The starting design was a 63-residue minibinder, built from a helix followed by beta strands, and it could not be placed reliably anywhere on its target, the NADPH-dependent 7-cyano-7-deazaguanine reductase of a Bacillota bacterium.

Target sequence: MRFDVDGPEAVKPEIIETFPYWYAGSDAVITITTDEFVSVCPWSGLPDFATLTIEYIPGEQCIELKSLKYYLYTWRNVGMFYEHIINKLLQDLVDACAPRWMRITGDFSVRGGLHTKAQVEYGEKPHEKEFRS

Starting design: NEPTFEENVEHFQEDKDQGYIKSYIVYEDEDGRPVIEVNMNDGSILKVYRDDEGRPHFEYHLK

Structure prediction before any mutation:
Amino acid sequence: MRFDVDGPEAVKPEIIETFPYWYAGSDAVITITTDEFVSVCPWSGLPDFATLTIEYIPGEQCIELKSLKYYLYTWRNVGMFYEHIINKLLQDLVDACAPRWMRITGDFSVRGGLHTKAQVEYGEKPHEKEFRS
Amino acid sequence: NEPTFEENVEHFQEDKDQGYIKSYIVYEDEDGRPVIEVNMNDGSILKVYRDDEGRPHFEYHLK
């Protein structure tokens, strides 16, 4: 393990900005995708790349995309296992915008023939209930 | 159980093959130490080298 790798305290969720959502109550799903996510593998000490997909139904606030980009950049020297990364990403974004529902999917670069895909979810998606009734 | 320098090169070759980086080169610095220099998709440069104990170090040079 590299000792010059940052811990999760280097991540700066306070950078995330939001703006008022004019259509609170709408079930519209907003999807944000990026293939530029970088963190550090705790075992090798090398950068790991991922594609992130963030899906959410806003409450009163929408995520401002430029600030989200800068927030994600604070991860570049952070050494965490993928399972922990995806959970912290969800926690930070939920805390920032208070969505009705959010799902984050991380699709991490293949290493040694293993492909890790991790998914976490907050809240309950309204349309799934409607389809079941 | 630390990766070798060659394994570090393979790491970035995998990233290039998957489209996560544009390219990389390998060269020796002024002291004869091997360096992997990575051209990232956003134009930033990442340099990777090893210390005297064989541990990888890396630095980002943002554009």
């Amino acid at each position: 393990m590299r000792f010059d790798v940052d811990g999760p305290e280097a991540v700066k969720p306070e950078i995330i900005e939001t703006f008022p959502y004019w259509y609170a109550g709408s079930d519209a799903v907003i999807t944000i995708t990026t293939d530029e996510f970088v963190s550090v593998c705790p075992w090798s000490g090398l950068p790991d790349f991922a594609t992130l997909t963030i899906e959410y139904i806003p409450g009163e606030q929408c995520i401002e995309l430029k600030s989200l980009k800068y927030y994600l950049y604070t991860w570049r020297n952070v050494g965490m296992f993928y399972e922990h990364i995806i959970n912290k990403l969800l926690q930070d974004l939920v805390d920032a915008c208070a969505p009705r529902w959010m799902r984050i999917t991380g699709d991490f670069s293949v290493r040694g023939g293993l492909h890790t895909k991790a998914q976490v979810e907050y809240g309950e998606k309204p349309h799934e209930k409607e389809f079941r009734s | 159980n630390e990766p070798t320098f060659e394994e570090n090169v393979e790491h970035f070759q995998e990233d290039k093959d998957q489209g996560y980086i544009k390219s990389y080169i390998v060269y020796e610095d002024e002291d004869g130490r091997p360096v992997i220099e990575v051209n990232m998709n956003d134009g930033s440069i990442l340099k990777v080298y090893r210390d005297d104990e064989g541990r990888p170090h890396f630095e980002y040079h943002l554009k």

All structures and binding changes described here were computed for each variant, and none was measured. Each trial altered the best design so far, termed the reference, and was judged against it.

## Trial 1: position 60

The predicted outcome of changing tyrosine 60 to phenylalanine was a loss of binding. The substitution removed a hydroxyl from the binder's fourth strand while keeping the aromatic ring. Neither design had a dependable placement, so no particular contact accounted for the loss.

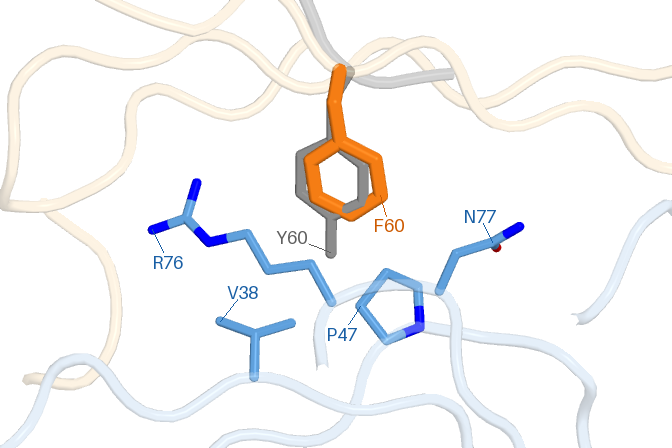
Tyrosine 60 to phenylalanine, with the old side chain in gray, the new one in orange, and target Val38, Pro47, Arg76 and Asn77 in blue. Each close-up shows one of several predicted models, with close polar atoms joined by dashes; the text counts only contacts that most of the models share.

## Trial 2: positions 1 and 8

For asparagine 1 to serine with asparagine 8 to glutamate, predicted binding was down. The pair shortened the first side chain and added a negative charge to the helix. The binder's position remained uncertain, leaving the decline unexplained.

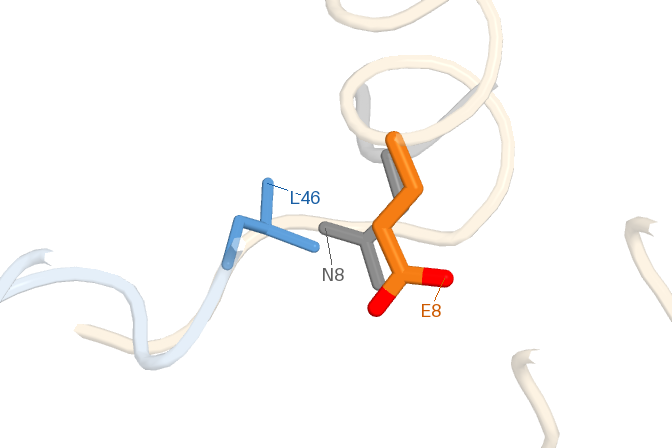
Asparagine 8 to glutamate, with target Leu46.

## Trial 3: positions 8 and 58

In the mutant combining asparagine 8 to tyrosine and phenylalanine 58 to tyrosine, modelled binding was diminished. A new aromatic ring on the helix and a hydroxyl on the fourth strand did not produce a well-defined interface.

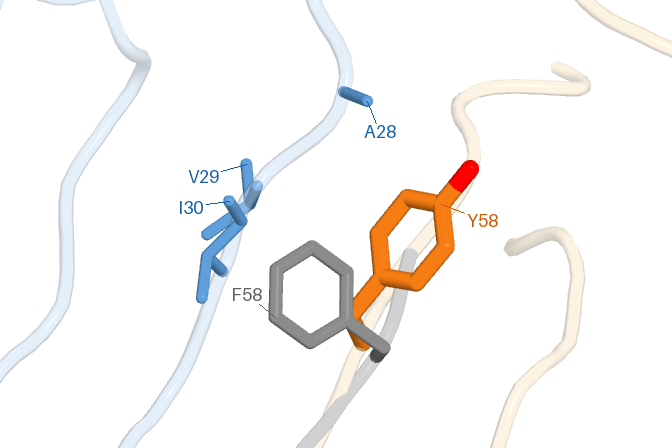
Phenylalanine 58 to tyrosine, with the old binder overlaid on the new pose beside target Ala28, Val29 and Ile30.

## Trial 4: position 15

With aspartate 15 changed to alanine, the binder's hold on the target was predicted to loosen. The helix lost a carboxylate able to form hydrogen bonds and salt bridges, although neither model was certain enough to identify a partner for it.

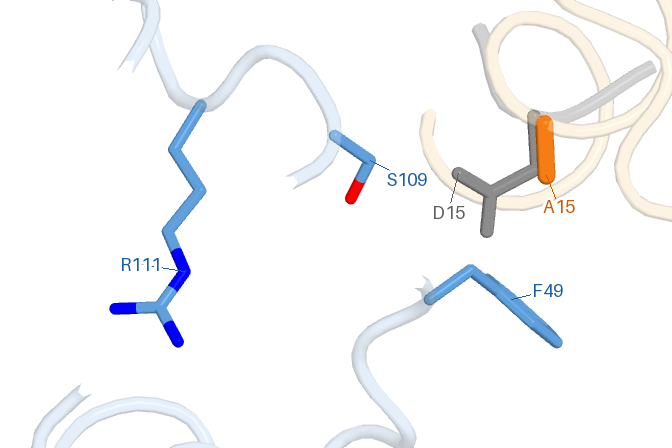
Aspartate 15 to alanine, with target Phe49, Ser109 and Arg111.

## Trial 5: positions 40 and 57

On changing methionine 40 to histidine and histidine 57 to arginine, engagement was expected to fade. A flexible hydrophobic side chain on the second strand became a polar ring, and the fourth strand gained a positive charge. There were no trustworthy contacts to explain the result.

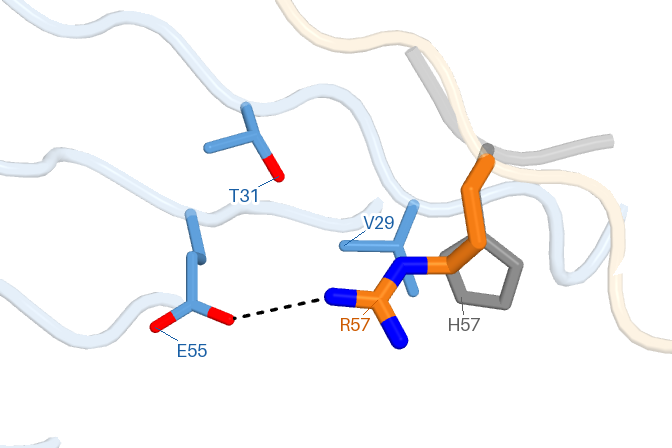
Histidine 57 to arginine, with the old binder overlaid on the new pose beside target Val29, Thr31 and Glu55.

## Trial 6: positions 42 and 57

The variant carrying aspartate 42 to asparagine and histidine 57 to leucine roughly paralleled the reference in predicted binding. Neutralizing a loop charge and making a strand more hydrophobic left the placement unresolved. The starting design remained the reference.

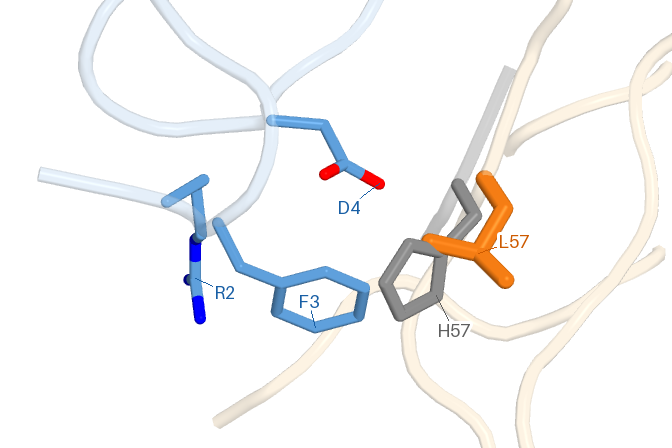
Histidine 57 to leucine, with target Arg2, Phe3 and Asp4.

## Trial 7: positions 1 and 11

The computed outcome of asparagine 1 to tryptophan with histidine 11 to aspartate was a large improvement in binding. The binder now took a defined position, with Asp11 on its helix resting against target Arg111 and its Trp1 only grazing target Trp43.

A short acidic side chain plausibly suited the positively charged arginine better than histidine had, although no salt bridge was assigned to the pair. Neither substitution was tested alone, so the credit could not be divided. Both were carried forward in the new reference.

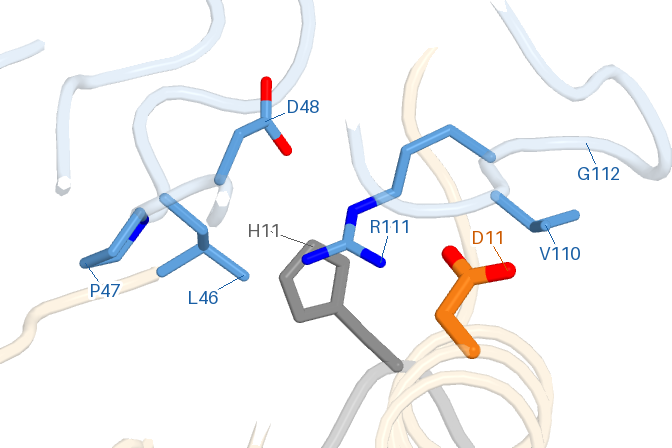
Histidine 11 to aspartate, with target residues including Val110, Arg111 and Gly112.

## Trial 8: position 20

For tyrosine 20 to leucine, predicted binding was sharply down. In the reference, this loop tyrosine lay against target Phe49, Ala50, Phe108 and Ser109, and formed hydrogen bonds to target Asp107, His115 and the backbone of Phe108. Leucine kept no consistent contact, and the binder adopted a different pose. The ring and its hydrogen bonds may have helped to position this version of the binder. The substitution was not retained.

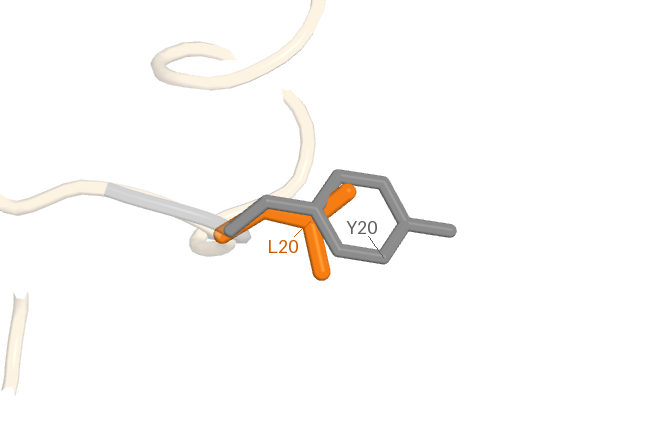
Tyrosine 20 to leucine, with the old binder overlaid on the new pose and no target residue near enough to draw.

## Trial 9: positions 2 and 11

In the mutant combining glutamate 2 to leucine and aspartate 11 to phenylalanine, computed binding was diminished. Binder residue 2 stayed peripheral, trading a glancing contact with target Phe3 for equally light ones with target Trp43 and Ser44. Binder Phe11 still leaned on target Arg111 but offered no complementary charge, a possible reason for the decline.

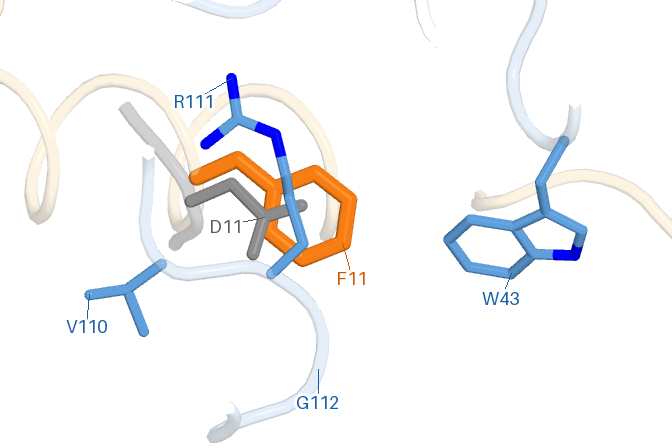
Aspartate 11 to phenylalanine, with target Trp43, Val110, Arg111 and Gly112.

## Trial 10: positions 2 and 60

With glutamate 2 changed to tyrosine and tyrosine 60 to phenylalanine, the binder's hold was predicted to loosen greatly. The variant could no longer be placed reliably. Binder Glu2 had only brushed target Phe3, whereas binder Tyr60 had sat against target Val38, Pro47 and Arg76 and hydrogen-bonded to the Arg76 backbone. Loss of the tyrosine hydroxyl was therefore a plausible cause, though position 2 may have contributed.

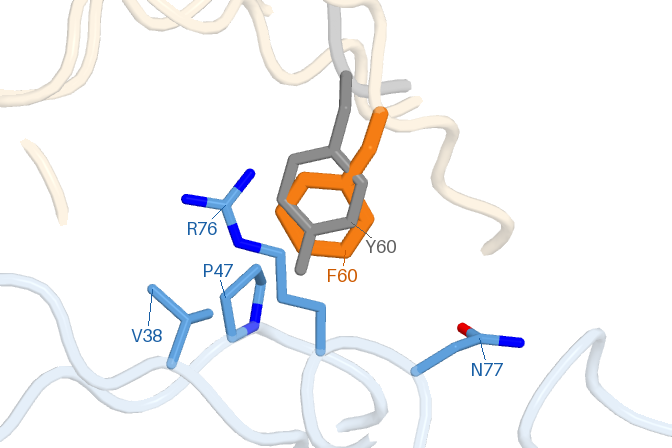
Tyrosine 60 to phenylalanine, with target Val38, Pro47, Arg76 and Asn77.

## Trial 11: position 44

On changing serine 44 to aspartate, engagement was expected to intensify. The serine, on the binder's third strand, had scarcely reached target Arg76. Aspartate formed a salt bridge with that arginine and a hydrogen bond with target Tyr73, suggesting that one carboxylate could satisfy both side chains in this helical part of the target.

Elsewhere, binder Met40 gained contact with target Val38, and binder Phe58 with target Asp4. The gain could be assigned to this single substitution, and the variant became the reference.

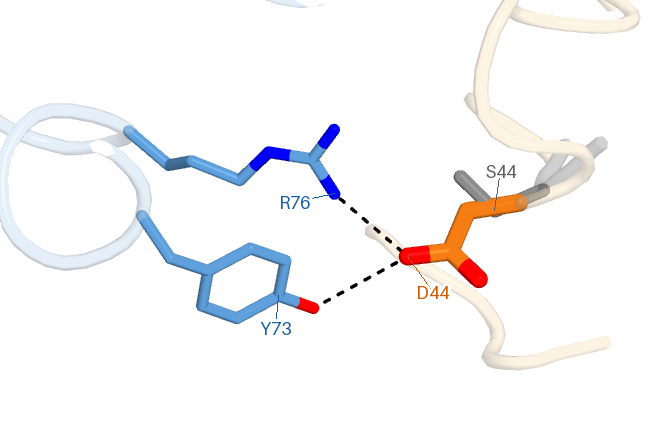
Serine 44 to aspartate, with target Tyr73 and Arg76.

## Trial 12: positions 15 and 60

The predicted outcome of aspartate 15 to tyrosine with tyrosine 60 to phenylalanine was a large loss of binding. Binder Asp15 had rested on target Phe49, hydrogen-bonded to target Ser109 and formed a salt bridge with target Arg111, while binder Tyr60 had bonded to the backbone of target Arg76. The variant had no well-defined position, perhaps because polar anchors were removed from two parts of the interface at once.

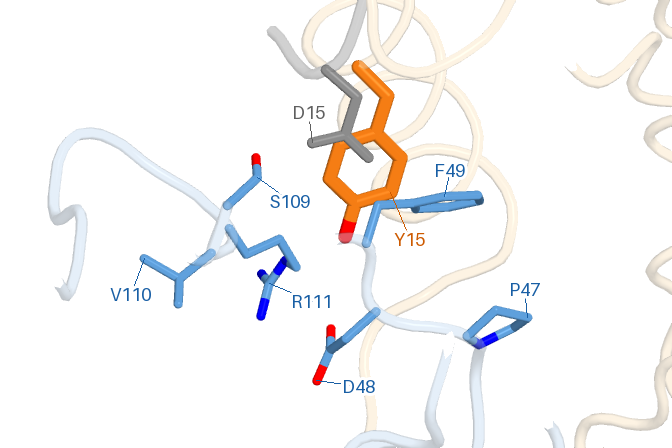
Aspartate 15 to tyrosine, with target residues including Phe49, Ser109 and Arg111.

## Trial 13: positions 18 and 20

The variant carrying glutamine 18 to serine and tyrosine 20 to leucine outperformed the reference in predicted binding. Binder residue 18 made no lasting target contact before or after. Binder Leu20 gave up the tyrosine's hydrogen bonds and its contact with target Phe108, but remained against target Phe49, Ala50 and Ser109, a largely nonpolar patch compatible with leucine.

These contacts did not explain the gain. The same leucine had fared far worse in trial 8, when the binder had neither Ser18 nor Asp44, so its effect apparently depended on one or both. Ser18 and Leu20 were carried forward together.

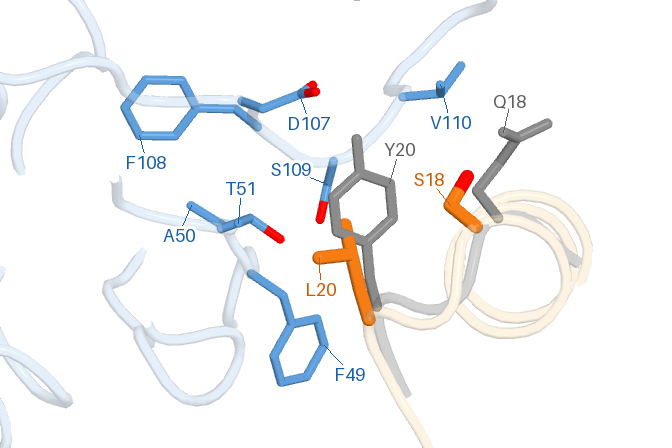
Tyrosine 20 to leucine and glutamine 18 to serine, with target residues including Phe49, Ala50, Phe108 and Ser109.

## Trial 14: positions 14 and 21

For glutamate 14 to threonine with isoleucine 21 to methionine, modelled binding was steeply down. Binder Glu14 had lain against target Val110, and binder Ile21 against target Phe49, but the variant's placement was uncertain. Threonine is shorter than glutamate and less favorable in a helix, and methionine is more flexible than isoleucine. Either could have disturbed the fit.

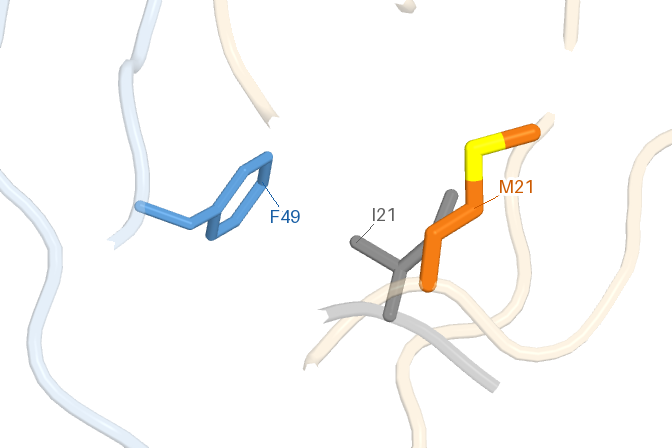
Isoleucine 21 to methionine, with the variant overlaid on the earlier design's pose beside target Phe49.

## Trial 15: positions 11 and 40

In the mutant combining aspartate 11 to tyrosine and methionine 40 to leucine, predicted binding was greatly diminished. Binder Tyr11 stayed against target Arg111 and added contact with target Gly112, including a hydrogen bond to its backbone. However, the negative charge and an earlier backbone hydrogen bond to Arg111 were lost. Binder Leu40 still met target Phe49 but no longer reached target Val38. The losses at one or both positions appeared to outweigh the new contacts.

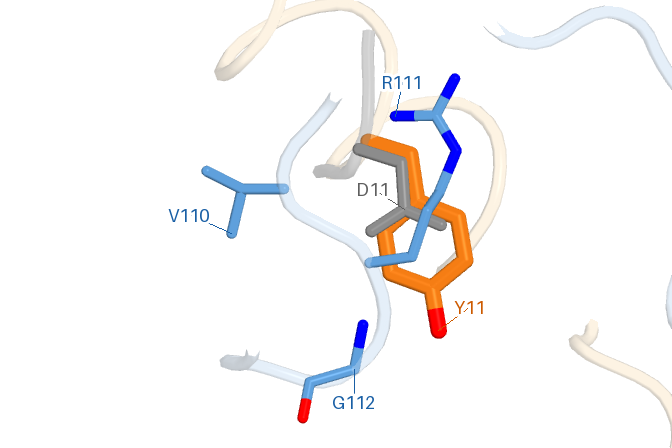
Aspartate 11 to tyrosine, with target Val110, Arg111 and Gly112.

## Trial 16: position 58

With phenylalanine 58 changed to tryptophan, the binder's hold was predicted to loosen markedly. Phenylalanine had fitted against target Val40, Gly45, Leu46 and Pro47. Tryptophan kept all but Gly45, reached target Asp4 and Val5, and hydrogen-bonded to target Asn77, while binder Asn8 came against target Leu46. The broader contacts offered no clear reason for the loss, although the larger ring may have fitted this patch less well.

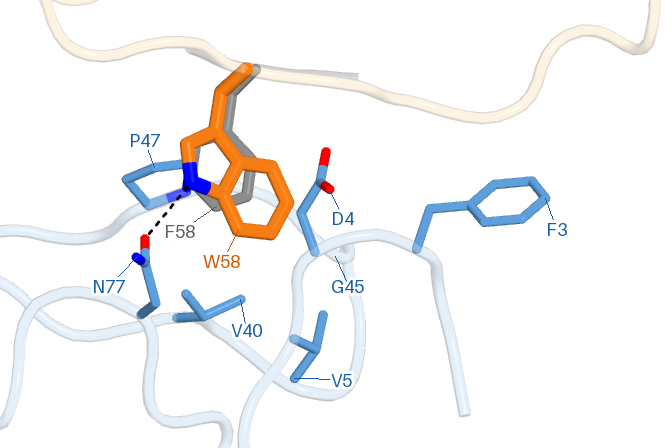
Phenylalanine 58 to tryptophan, with target residues including Asp4, Val5, Val40, Gly45, Pro47 and Asn77.

## Trial 17: position 15

On changing aspartate 15 to leucine, engagement was expected to fade substantially. The salt bridge to target Arg111, the hydrogen bond to target Ser109 and the contact with target Phe49 all disappeared. The binder shifted to another pose, in which leucine had no stable partner. Because leucine branches much as aspartate does, the result pointed to the importance of the carboxylate.

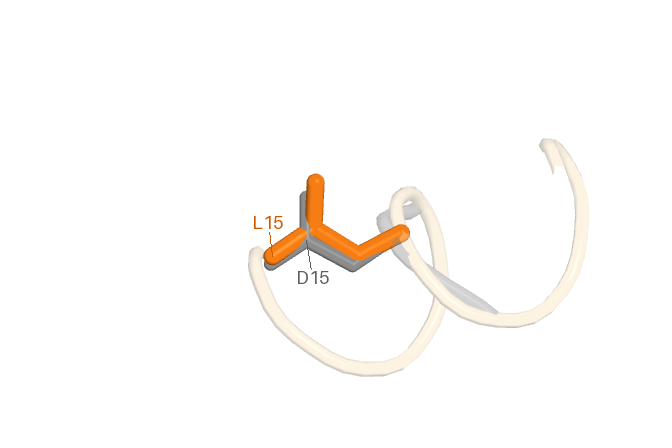
Aspartate 15 to leucine, with the old binder overlaid on the new pose and no target residue near enough to draw.

## Trial 18: position 15

The aspartate 15 to serine variant fell far short of the reference in predicted binding. Serine only skimmed target Phe49 and Ser109, keeping neither the hydrogen bond nor the salt bridge. Binder Arg55 also came close to target Arg2, a potentially repulsive pairing. A small polar side chain apparently could not replace aspartate's reach and charge.

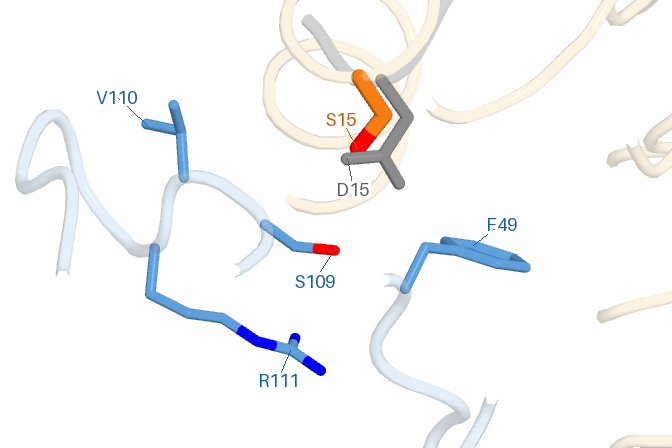
Aspartate 15 to serine, with target Phe49, Ser109, Val110 and Arg111.

## The final design and the target's preferences

The best design was that of trial 13. It combined asparagine 1 to tryptophan, histidine 11 to aspartate, glutamine 18 to serine, tyrosine 20 to leucine and serine 44 to aspartate. Its interface was modelled with confidence, and its predicted binding was far better than that of the starting design.

Final design: WEPTFEENVEDFQEDKDSGLIKSYIVYEDEDGRPVIEVNMNDGDILKVYRDDEGRPHFEYHLK

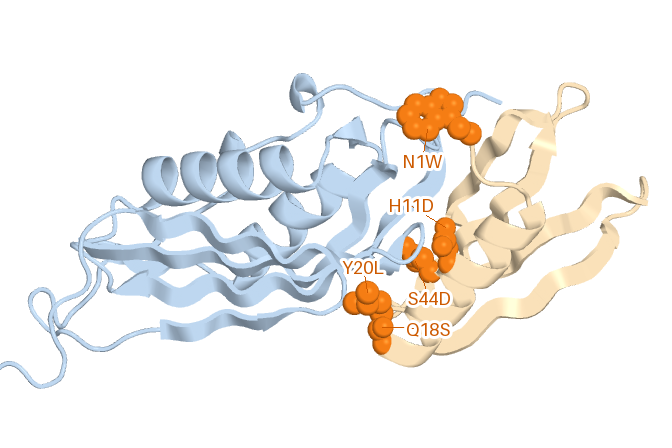
The final complex, with the target in pale blue, the binder in pale orange, and side chains that differ from the start as orange spheres.

The predictions favored short acidic side chains facing two target arginines. At target Arg111, binder Asp15 was the clearest requirement, since every replacement tried fared worse. Binder Asp11 was also preferred over aromatic residues, though only paired substitutions supported this. At target Arg76, binder Asp42 and Asp44 formed salt bridges, with Asp44 also bonding to target Tyr73. Binder Tyr60 bonded to that arginine's backbone, and every variant lacking its hydroxyl lost ground.

Between these polar sites, the predictions favored closely fitted hydrophobic side chains. Binder Phe12, Leu20, Ile21 and Met40 gathered around target Phe49, with the methionine extending to target Val38. Binder Phe58 covered target Val40 and Gly45 to Pro47, supported by the binder's own Leu46, Val48 and Pro56. Leucine at position 20 was favored only in a binder that also carried Ser18 and Asp44.

The predictions argued against removing the carboxylate at binder position 15, dropping the hydroxyl at 60 or enlarging 58 to tryptophan. Less directly, they disfavored threonine at 14 with methionine at 21, and tyrosine at 11 with leucine at 40. Overall, they favored matching the target's arginines with aspartates and preserving the nonpolar fit between them over adding bulk to gain contacts.